# Reading a minibinder interface on a Gordonibacter DNA methylase

A tryptophan on one of the target's helices marked this site, offering both a broad nonpolar face and a ring NH able to donate a hydrogen bond. The target was a DNA methylase from Gordonibacter sp., possibly a single domain of it, and the binder was a 67-residue minibinder with three helices.

Target sequence: MAQKFDVISELYDRACLEIITDPVKWQSFLQTAGRNFKLRFDEQFLLFIQRPDATAVLEIERWNETFERWVNKGAKGIAVFESANRSRQRLIHYFDISDTHESSHSRPVPIWNMKPEYETTVIEALKKCFR

Starting binder: SIEERFEELIVSTMEKFVEMLEEIGTEEANKIKDEFEDLIKQARKKEVSVRELLEKFLKIYGKLFRN

In silico complex, binder last:
């Protein structure tokens, strides 16, 4: 537990540096972050570097209770900090919807996508941020 | 410094979004544009830390998304 926390803490520091110094990674980060915009910013960096294609992430208990979806056997969780200030030095784990499966009572999962009227122009705007 | 580069990256991103939202010109686009413009002013006046700037930026950015 403590050793994994240190590994994720180092990963977070490196992810922040990589993303802010590489315009292509900044663009990609914003695409991931927008789909998952309700997460804290520290969770956003860790989500991006661990699972950039994520579309909906929740803890396993939330998948079970809210959506009656079950995490696939052997799925690797996305480790994030329990709190932004890291005061307790604990991790929680999210699982992307692609690592879950439906049951007979599963509920629809909201997936956040950029509104169509913004999509093309936002992509073009992000390409111009290279300067 | 790394923090200065990060701040410049976020501000320049918002400046491009302001241009885009102005071209779209809808009521919603103009409201989001105004929020970005206000945040740019806060950043230039050094009223927010880089952490606060990123947090506020992502909150406004999320308004471009729907389920």
């Amino acid at each position: 537990m403590a050793q994994k926390f240190d590994v994720i803490s180092e990963l977070y520091d490196r992810a922040c540096l990589e993303i802010i110094t590489d315009p292509v990674k900044w663009q990609s980060f914003l695409q991931t972050a927008g789909r998952n915009f309700k997460l804290r910013f520290d969770e956003q960096f860790l989500l991006f570097i661990q699972r950039p294609d994520a579309t909906a992430v929740l803890e396993i208990e939330r998948w079970n209770e809210t959506f009656e979806r079950w995490v696939n056997k052997g799925a690797k969780g996305i480790a994030v900090f329990e709190s932004a200030n890291r005061s307790r030095q604990r991790l929680i784990h999210y699982f992307d919807i692609s690592d879950t499966h439906e049951s007979s009572h599963s509920r629809p999962v909201p997936i956040w996508n950029m509104k169509p009227e913004y999509e093309t122009t936002v992509i073009e705007a992000l390409k111009k941020c290279f300067r | 410094s790394i923090e200065e580069r990060f701040e410049e990256l976020i501000v320049s991103t918002m400046e491009k979004f302001v241009e885009m939202l102005e071209e779209i010109g809808t009521e919603e686009a103009n409201k989001i544009k105004d929020e970005f413009e206000d945040l740019i002013k806060q950043a230039r006046k050094k009223e927010v830390s880089v952490r606060e700037l990123l947090e506020k930026f992502l909150k406004i950015y999320g308004k471009l998304f729907r389920n």

The structures and binding effects described here, however plausible, were computed rather than measured.

Binder helix 1 ran past that tryptophan, target Trp26, and along the target helix spanning Tyr118 to Cys129. Helix 3 lay against target Leu30 and Phe41, while the tail followed the target loop around Trp112. Each round was compared with the baseline, the best design so far, and its mutations were carried forward only if they improved on it. Residues below belong to the binder unless marked as the target's.

## Helix 1 and its neighbors

Round 1 changed leucine 9 to isoleucine and glutamate 28 to tyrosine. Predicted binding was essentially unchanged. Ile9 still met target Ile20 and Trp26 and also reached target Cys129 and Phe130, but Tyr28 gave up a salt bridge to target Lys115 and a hydrogen bond to target Tyr118. Gain and loss may have canceled.

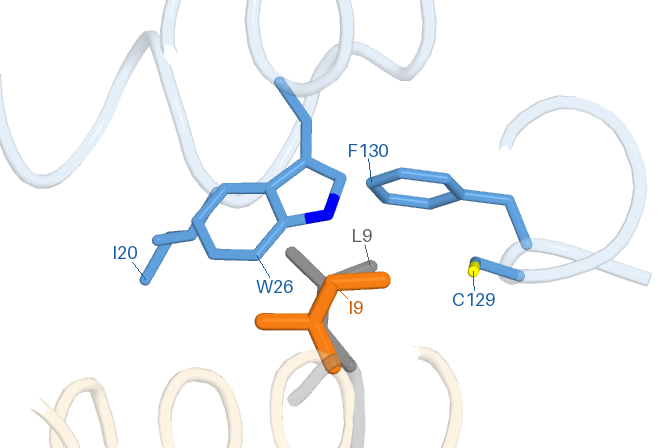
Leucine 9 to isoleucine, with the old side chain gray, the new one orange, and target Ile20, Trp26, Cys129 and Phe130 blue. Throughout, dashed lines are the polar contacts of just the one model drawn; the text goes by what most predictions agree on, which may be fewer bonds.

Round 2 combined isoleucine 2 to leucine, arginine 5 to lysine, methionine 20 to leucine and isoleucine 24 to alanine. Binding was predicted to hold steady. Leu20 preserved the contacts with target Thr121 and Val122. Leu2 added target Ile20, while the short Ala24 only grazed target Tyr118, suggesting some latitude in nonpolar side-chain size.

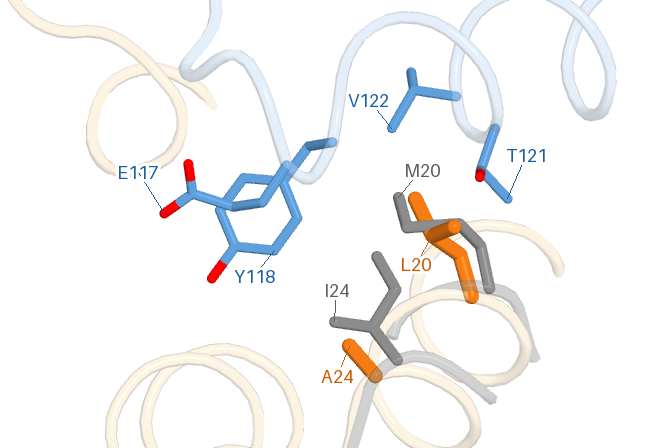
Methionine 20 to leucine and isoleucine 24 to alanine, beside target Tyr118, Thr121 and Val122.

## Helix 3 and the tail

Round 3 introduced isoleucine 32 to valine, arginine 51 to isoleucine, glycine 62 to isoleucine and phenylalanine 65 to asparagine. Together they were predicted to weaken binding. Phe65 had bridged target Gly34 and Arg35 to the target's Trp112 loop. Asn65 hydrogen-bonded to that loop's backbone but let go of the helix. Even with new packing from Ile62, polar bonds perhaps could not replace the ring.

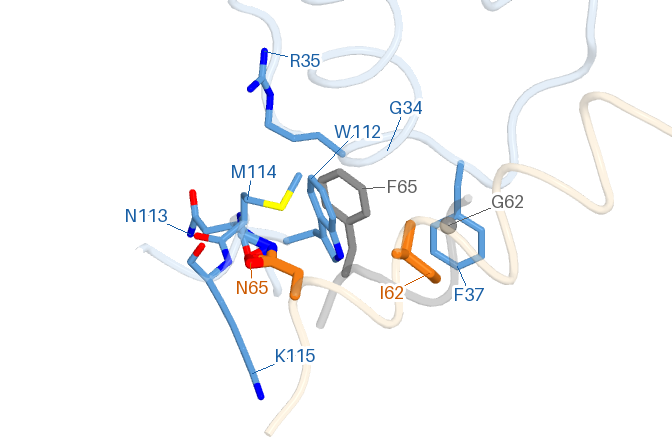
Phenylalanine 65 to asparagine and glycine 62 to isoleucine, among target Gly34, Phe37, Trp112 and Met114.

Round 4 tried isoleucine 32 to alanine, arginine 51 to serine, leucine 58 to serine and glycine 62 to alanine, with little effect on predicted binding. Ser51 lost contact with target Phe41, Ser58 retained it, and Ala62 settled against target Phe37. The larger side chains at 32, 51 and 58 appeared dispensable.

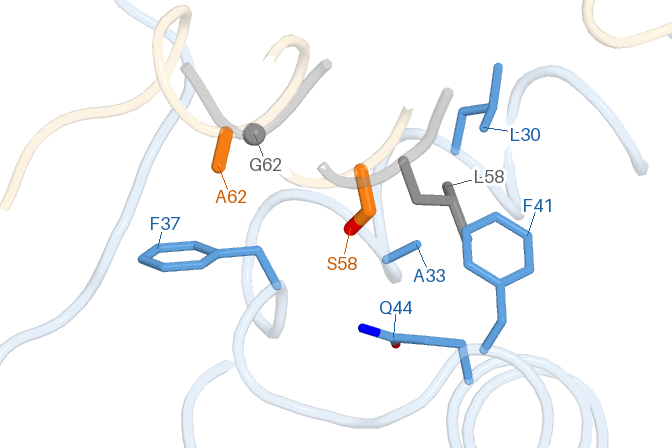
Leucine 58 to serine and glycine 62 to alanine, near target Phe37 and Phe41.

## Between target Trp26 and Tyr118

Round 5 changed isoleucine 2 to methionine, threonine 13 to methionine, glutamate 28 to isoleucine and leucine 64 to glutamate. The set was predicted to weaken binding greatly. The binder could not be placed reliably, so its new contacts were unknown. Thr13 had hydrogen-bonded to target Trp26, and a long methionine without a hydroxyl may have fitted poorly there, though the other mutations could have contributed.

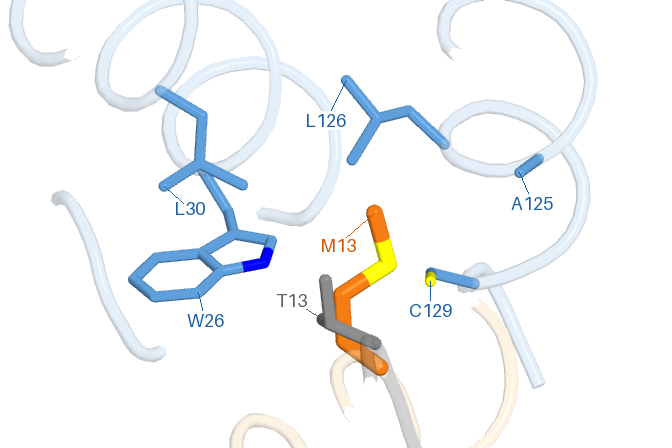
Threonine 13 to methionine, laid onto the earlier design's pose beside target Trp26 and Cys129.

Round 6 paired methionine 20 to isoleucine with leucine 58 to glycine. Computed binding stayed level. Ile20 kept target Thr121 and traded target Val122 for Ala125, one nonpolar partner for another. Gly58 lost target Phe41, again suggesting that this contact was expendable.

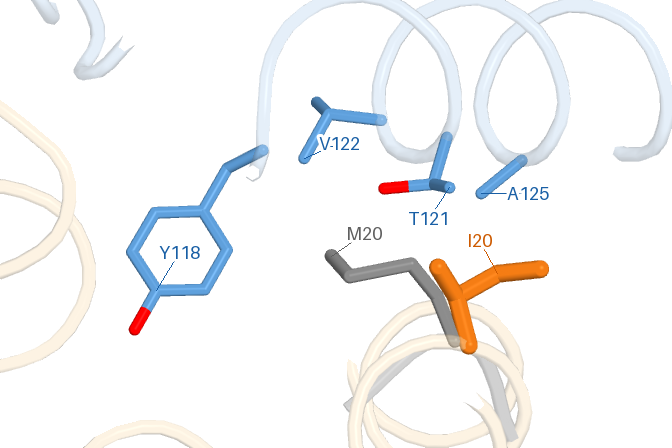
Methionine 20 to isoleucine, facing target Thr121, Val122 and Ala125.

Round 7 tested glutamate 28 to aspartate and arginine 66 to glutamine, and no real change in binding was predicted. The shorter acid still reached target Lys115 and Tyr118. Position 66 bonded to target Asn113 through the two main chains, which glutamine could do as well as arginine.

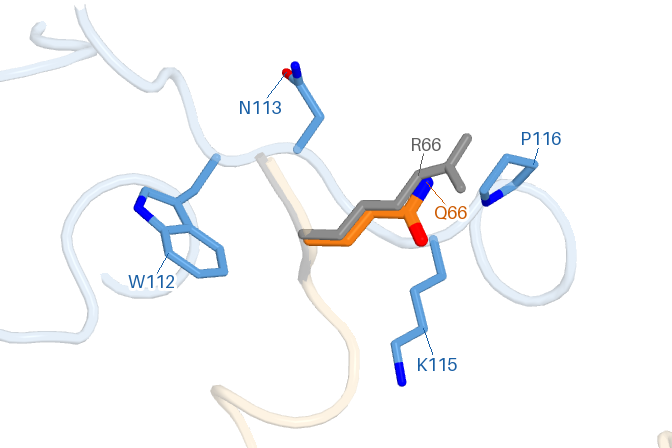
Arginine 66 to glutamine, alongside target Asn113, Lys115 and Pro116.

## The nonpolar faces of helices 1 and 3

Round 8 changed phenylalanine 6 to methionine and glutamate 55 to aspartate. The pair was predicted to strengthen binding, and both entered the baseline. Met6 kept target Ile20 and Phe45 while exchanging target Trp26 for Cys16. Asp55 added a hydrogen bond to the backbone of target Phe41. A flexible chain may have suited the nonpolar patch, or the shorter acid may have been better placed; their contributions were not separated.

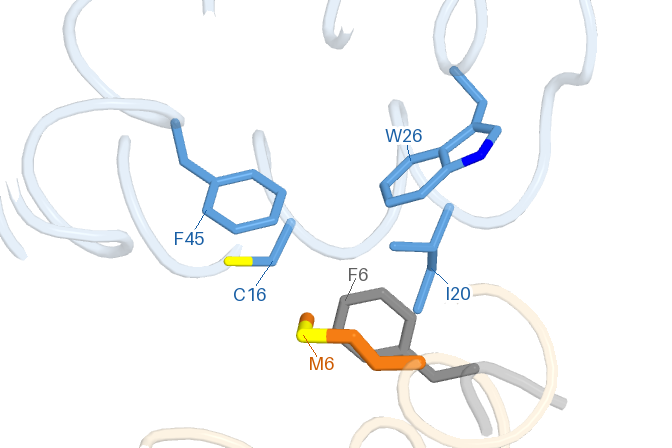
Phenylalanine 6 to methionine, with target Cys16, Ile20, Trp26 and Phe45.

Round 9 combined threonine 13 to serine, isoleucine 24 to glutamate, phenylalanine 57 to leucine and asparagine 67 to phenylalanine. Binding was predicted to weaken sharply. Ser13 kept the bond to target Trp26 but lost target Cys129, and Leu57 scarcely reached target Leu30. Positions 24 and 67 kept their partners, although a charge now lay against target Tyr118. Thinner nonpolar packing was a plausible cause.

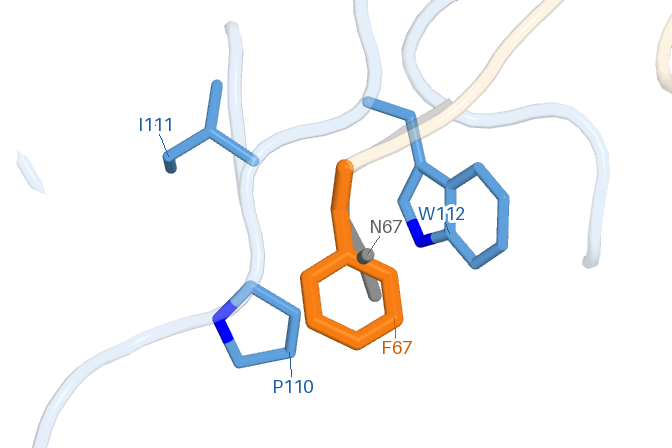
Asparagine 67 to phenylalanine, next to target Pro110, Ile111 and Trp112.

Round 10 introduced phenylalanine 17 to glutamine and glutamate 28 to arginine. Predicted binding remained about the same. Gln17 lost the ring's contacts with target Val122, Ala125 and Leu126, and Arg28 replaced the salt bridge with a like charge near target Lys115. Some packing appeared elsewhere, but the contacts did not readily explain this tolerance.

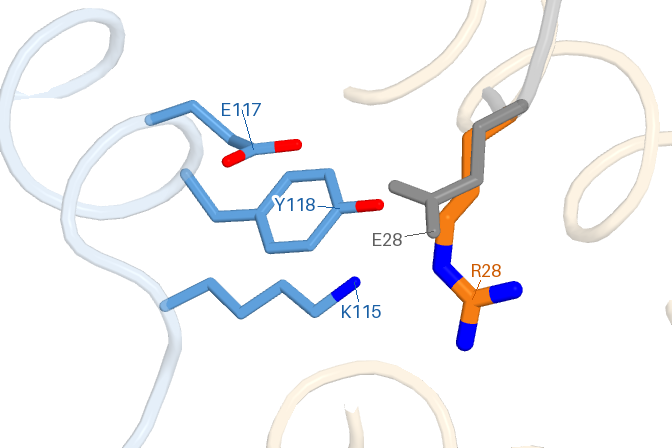
Glutamate 28 to arginine, near target Lys115, Glu117 and Tyr118.

Round 11 paired isoleucine 32 to valine with phenylalanine 57 to isoleucine, which was predicted to weaken binding. Neither new side chain held a steady target contact. Since alanine had been tolerated at 32, the likelier cause was position 57, where isoleucine, like leucine before it, fell short of the ring's reach to target Leu30.

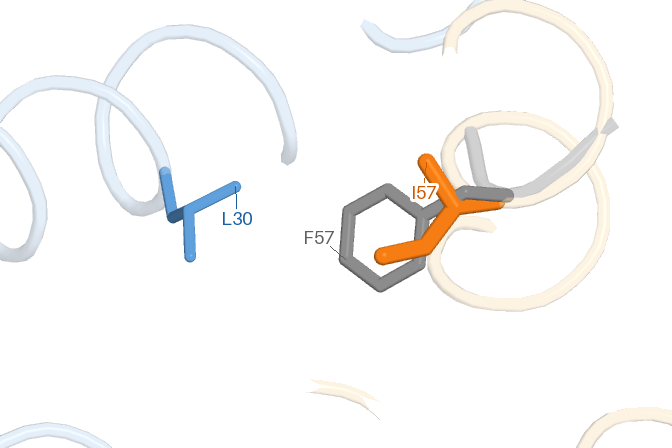
Phenylalanine 57 to isoleucine, opposite target Leu30.

## Around target Leu30 and Met114

Round 12 tried leucine 9 to phenylalanine, lysine 16 to asparagine, leucine 64 to glutamine and phenylalanine 65 to leucine. These were predicted to weaken binding severely, and no dependable bound arrangement emerged. The original residues had touched target Trp26, Cys129, Tyr118 and Trp112, respectively, so helix 1 and the tail may have been loosened together.

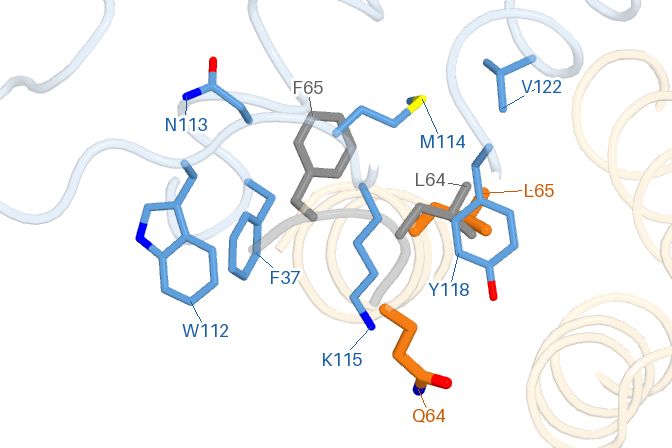
Phenylalanine 65 to leucine and leucine 64 to glutamine, laid onto the earlier design's pose by target Trp112, Met114, Lys115 and Tyr118.

Round 13 changed isoleucine 32 to proline, leucine 58 to methionine, tyrosine 61 to tryptophan and phenylalanine 65 to isoleucine. Much weaker binding was predicted. Met58 shifted to target Phe29 and Ala33, and Trp61 reached target Val122, but Ile65 lost target Trp112 and Asn113. Proline, lacking a backbone NH, may also have distorted helix 2, where Glu28 parted from target Tyr118.

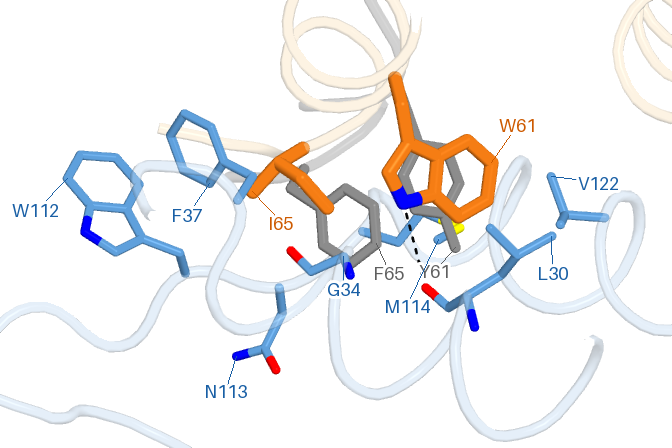
Phenylalanine 65 to isoleucine and tyrosine 61 to tryptophan, among target Leu30, Gly34, Trp112, Met114 and Val122.

Round 14 combined serine 12 to lysine, leucine 54 to glycine, tyrosine 61 to tryptophan and arginine 66 to glutamine. Binding was predicted to strengthen, and all four joined the baseline. Like tyrosine, Trp61 bonded to the backbone of target Leu30 and touched target Met114, but it exchanged target Gly34 for Val122. Lys12 rested on target Cys129, Gln66 kept its backbone bond, and Gly54 shed packing on target Phe41 and Phe45. The broader ring and longer lysine plausibly helped, though neither was tested alone.

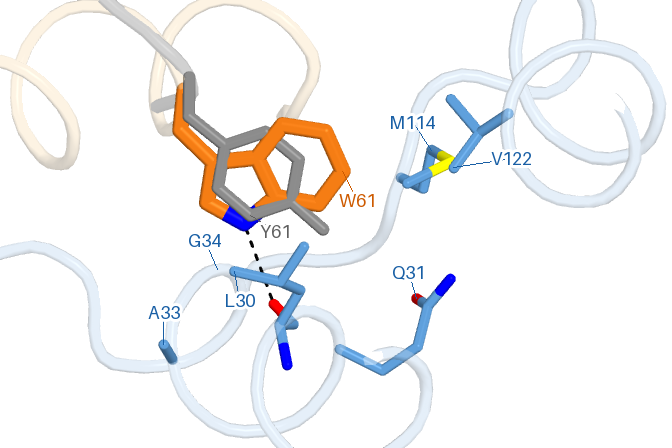
Tyrosine 61 to tryptophan, with target Leu30, Gly34, Met114 and Val122.

## From target Phe41 to the interface edges

Round 15 tested glutamate 3 to aspartate and methionine 20 to alanine, leaving predicted binding much as it was. Position 3 had no lasting target contact in either form. Ala20 still touched target Thr121 and Val122, so a methyl group apparently sufficed.

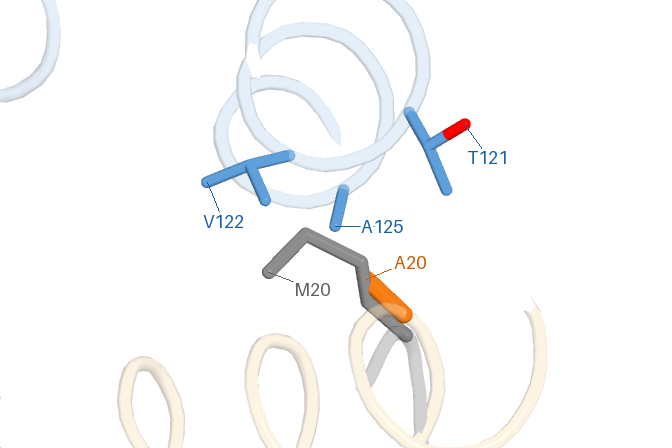
Methionine 20 to alanine, beside target Thr121, Val122 and Ala125.

Round 16 paired aspartate 55 to glutamine with phenylalanine 65 to glutamate. This was predicted to weaken binding. Gln55 preserved the bond to the backbone of target Phe41, which pointed suspicion toward position 65. Glu65 bonded to the backbone of target Met114, but placing a charge against target Phe37 and Trp112 probably carried a cost in lost hydration.

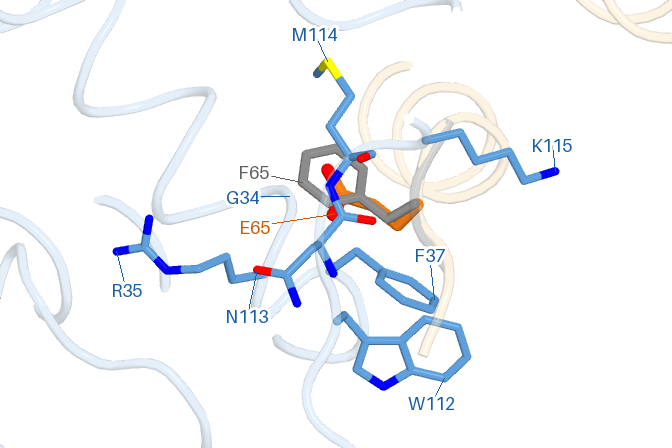
Phenylalanine 65 to glutamate, among target Gly34, Phe37, Trp112 and Met114.

Round 17 introduced aspartate 55 to arginine and leucine 58 to tyrosine. Predicted binding weakened. Tyr58 added contacts with target Phe29 and Ala33, whereas Arg55 lost the hydrogen bond to target Phe41, and Arg51 came near the like charge of target Arg86. These polar penalties may have outweighed the extra packing.

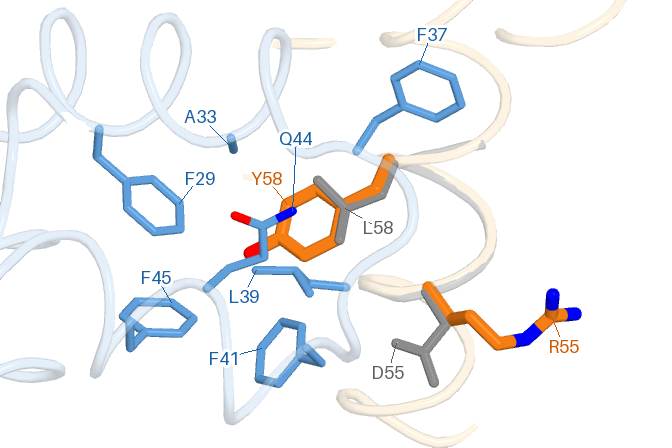
Leucine 58 to tyrosine and aspartate 55 to arginine, near target Phe29, Ala33, Phe41 and Gln44.

Round 18 changed arginine 5 to leucine, leucine 9 to tryptophan, glycine 54 to tyrosine and phenylalanine 65 to aspartate. The combination was predicted to weaken binding greatly. Leu5 stayed peripheral, Trp9 spread over more of the surface around target Trp26, and Tyr54 bonded to target Gln44. Asp65, however, retained only target Trp112. Added bulk elsewhere seemingly could not make up for the missing ring.

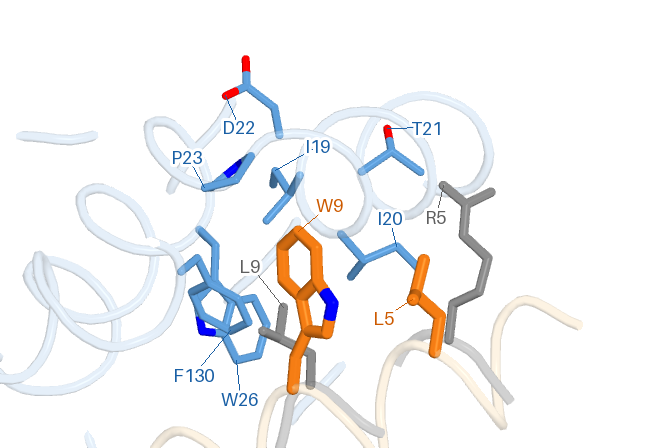
Leucine 9 to tryptophan and arginine 5 to leucine, by target Ile20, Thr21, Trp26 and Phe130.

Round 19 tried isoleucine 10 to valine and leucine 64 to aspartate. Binding was predicted to stay about level. Val10 drew back from target Phe41. Asp64 lost target Tyr118 but kept a backbone hydrogen bond to target Lys115, and neighboring Phe65 picked up target Tyr118 and Val122, perhaps compensating.

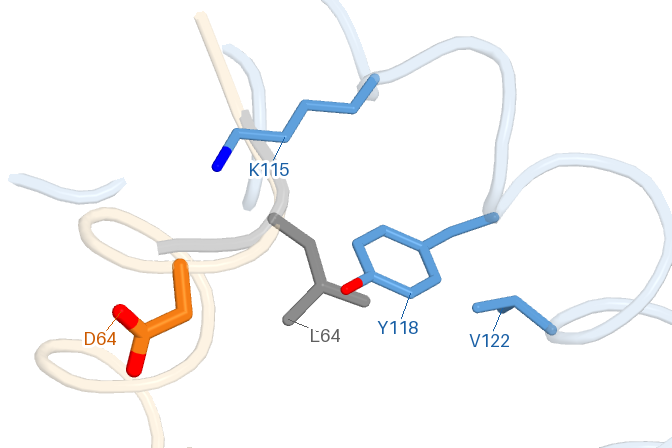
Leucine 64 to aspartate, with target Lys115, Tyr118 and Val122.

## The whole interface

The best design came from round 14 and was predicted to bind far more strongly than the start. It carried phenylalanine 6 to methionine, serine 12 to lysine, leucine 54 to glycine, glutamate 55 to aspartate, tyrosine 61 to tryptophan and arginine 66 to glutamine.

Final binder: SIEERMEELIVKTMEKFVEMLEEIGTEEANKIKDEFEDLIKQARKKEVSVRELGDKFLKIWGKLFQN

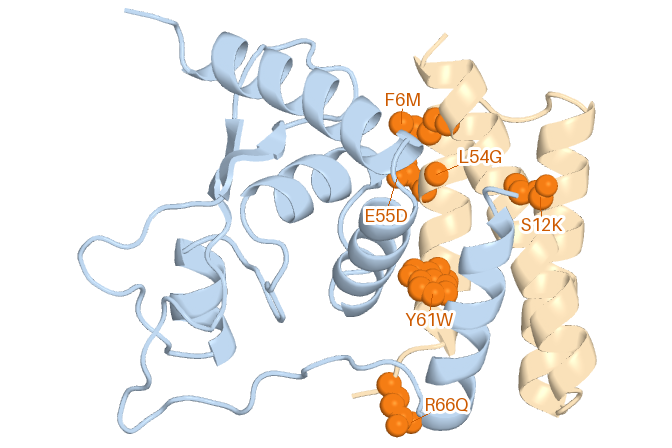
The whole final complex, with the target pale blue, the binder pale orange, and side chains that differ from the start as orange spheres.

The predictions favored three aromatic residues on helix 3 and the tail: Phe57 against target Leu30, Trp61 spanning target Leu30, Met114 and Val122, and Phe65 between target Gly34 and Trp112. Every design that replaced Phe57 or Phe65 fared worse, although each also carried other mutations. The favored helix 1 had a flexible, nonpolar Met6, a long Lys12 against target Cys129, and Thr13 supplying both packing and a hydrogen bond to target Trp26. Asp55 added a short polar link to the backbone of target Phe41.

Positions 20, 28 and 58 accepted varied side chains, and 64 and 66 seemed to rely largely on their backbones. For predicted binding, the things to avoid were aliphatic or polar replacements for Phe65, smaller side chains at 57 and, less certainly, changes at 13, arginine at 55 and proline within helix 2.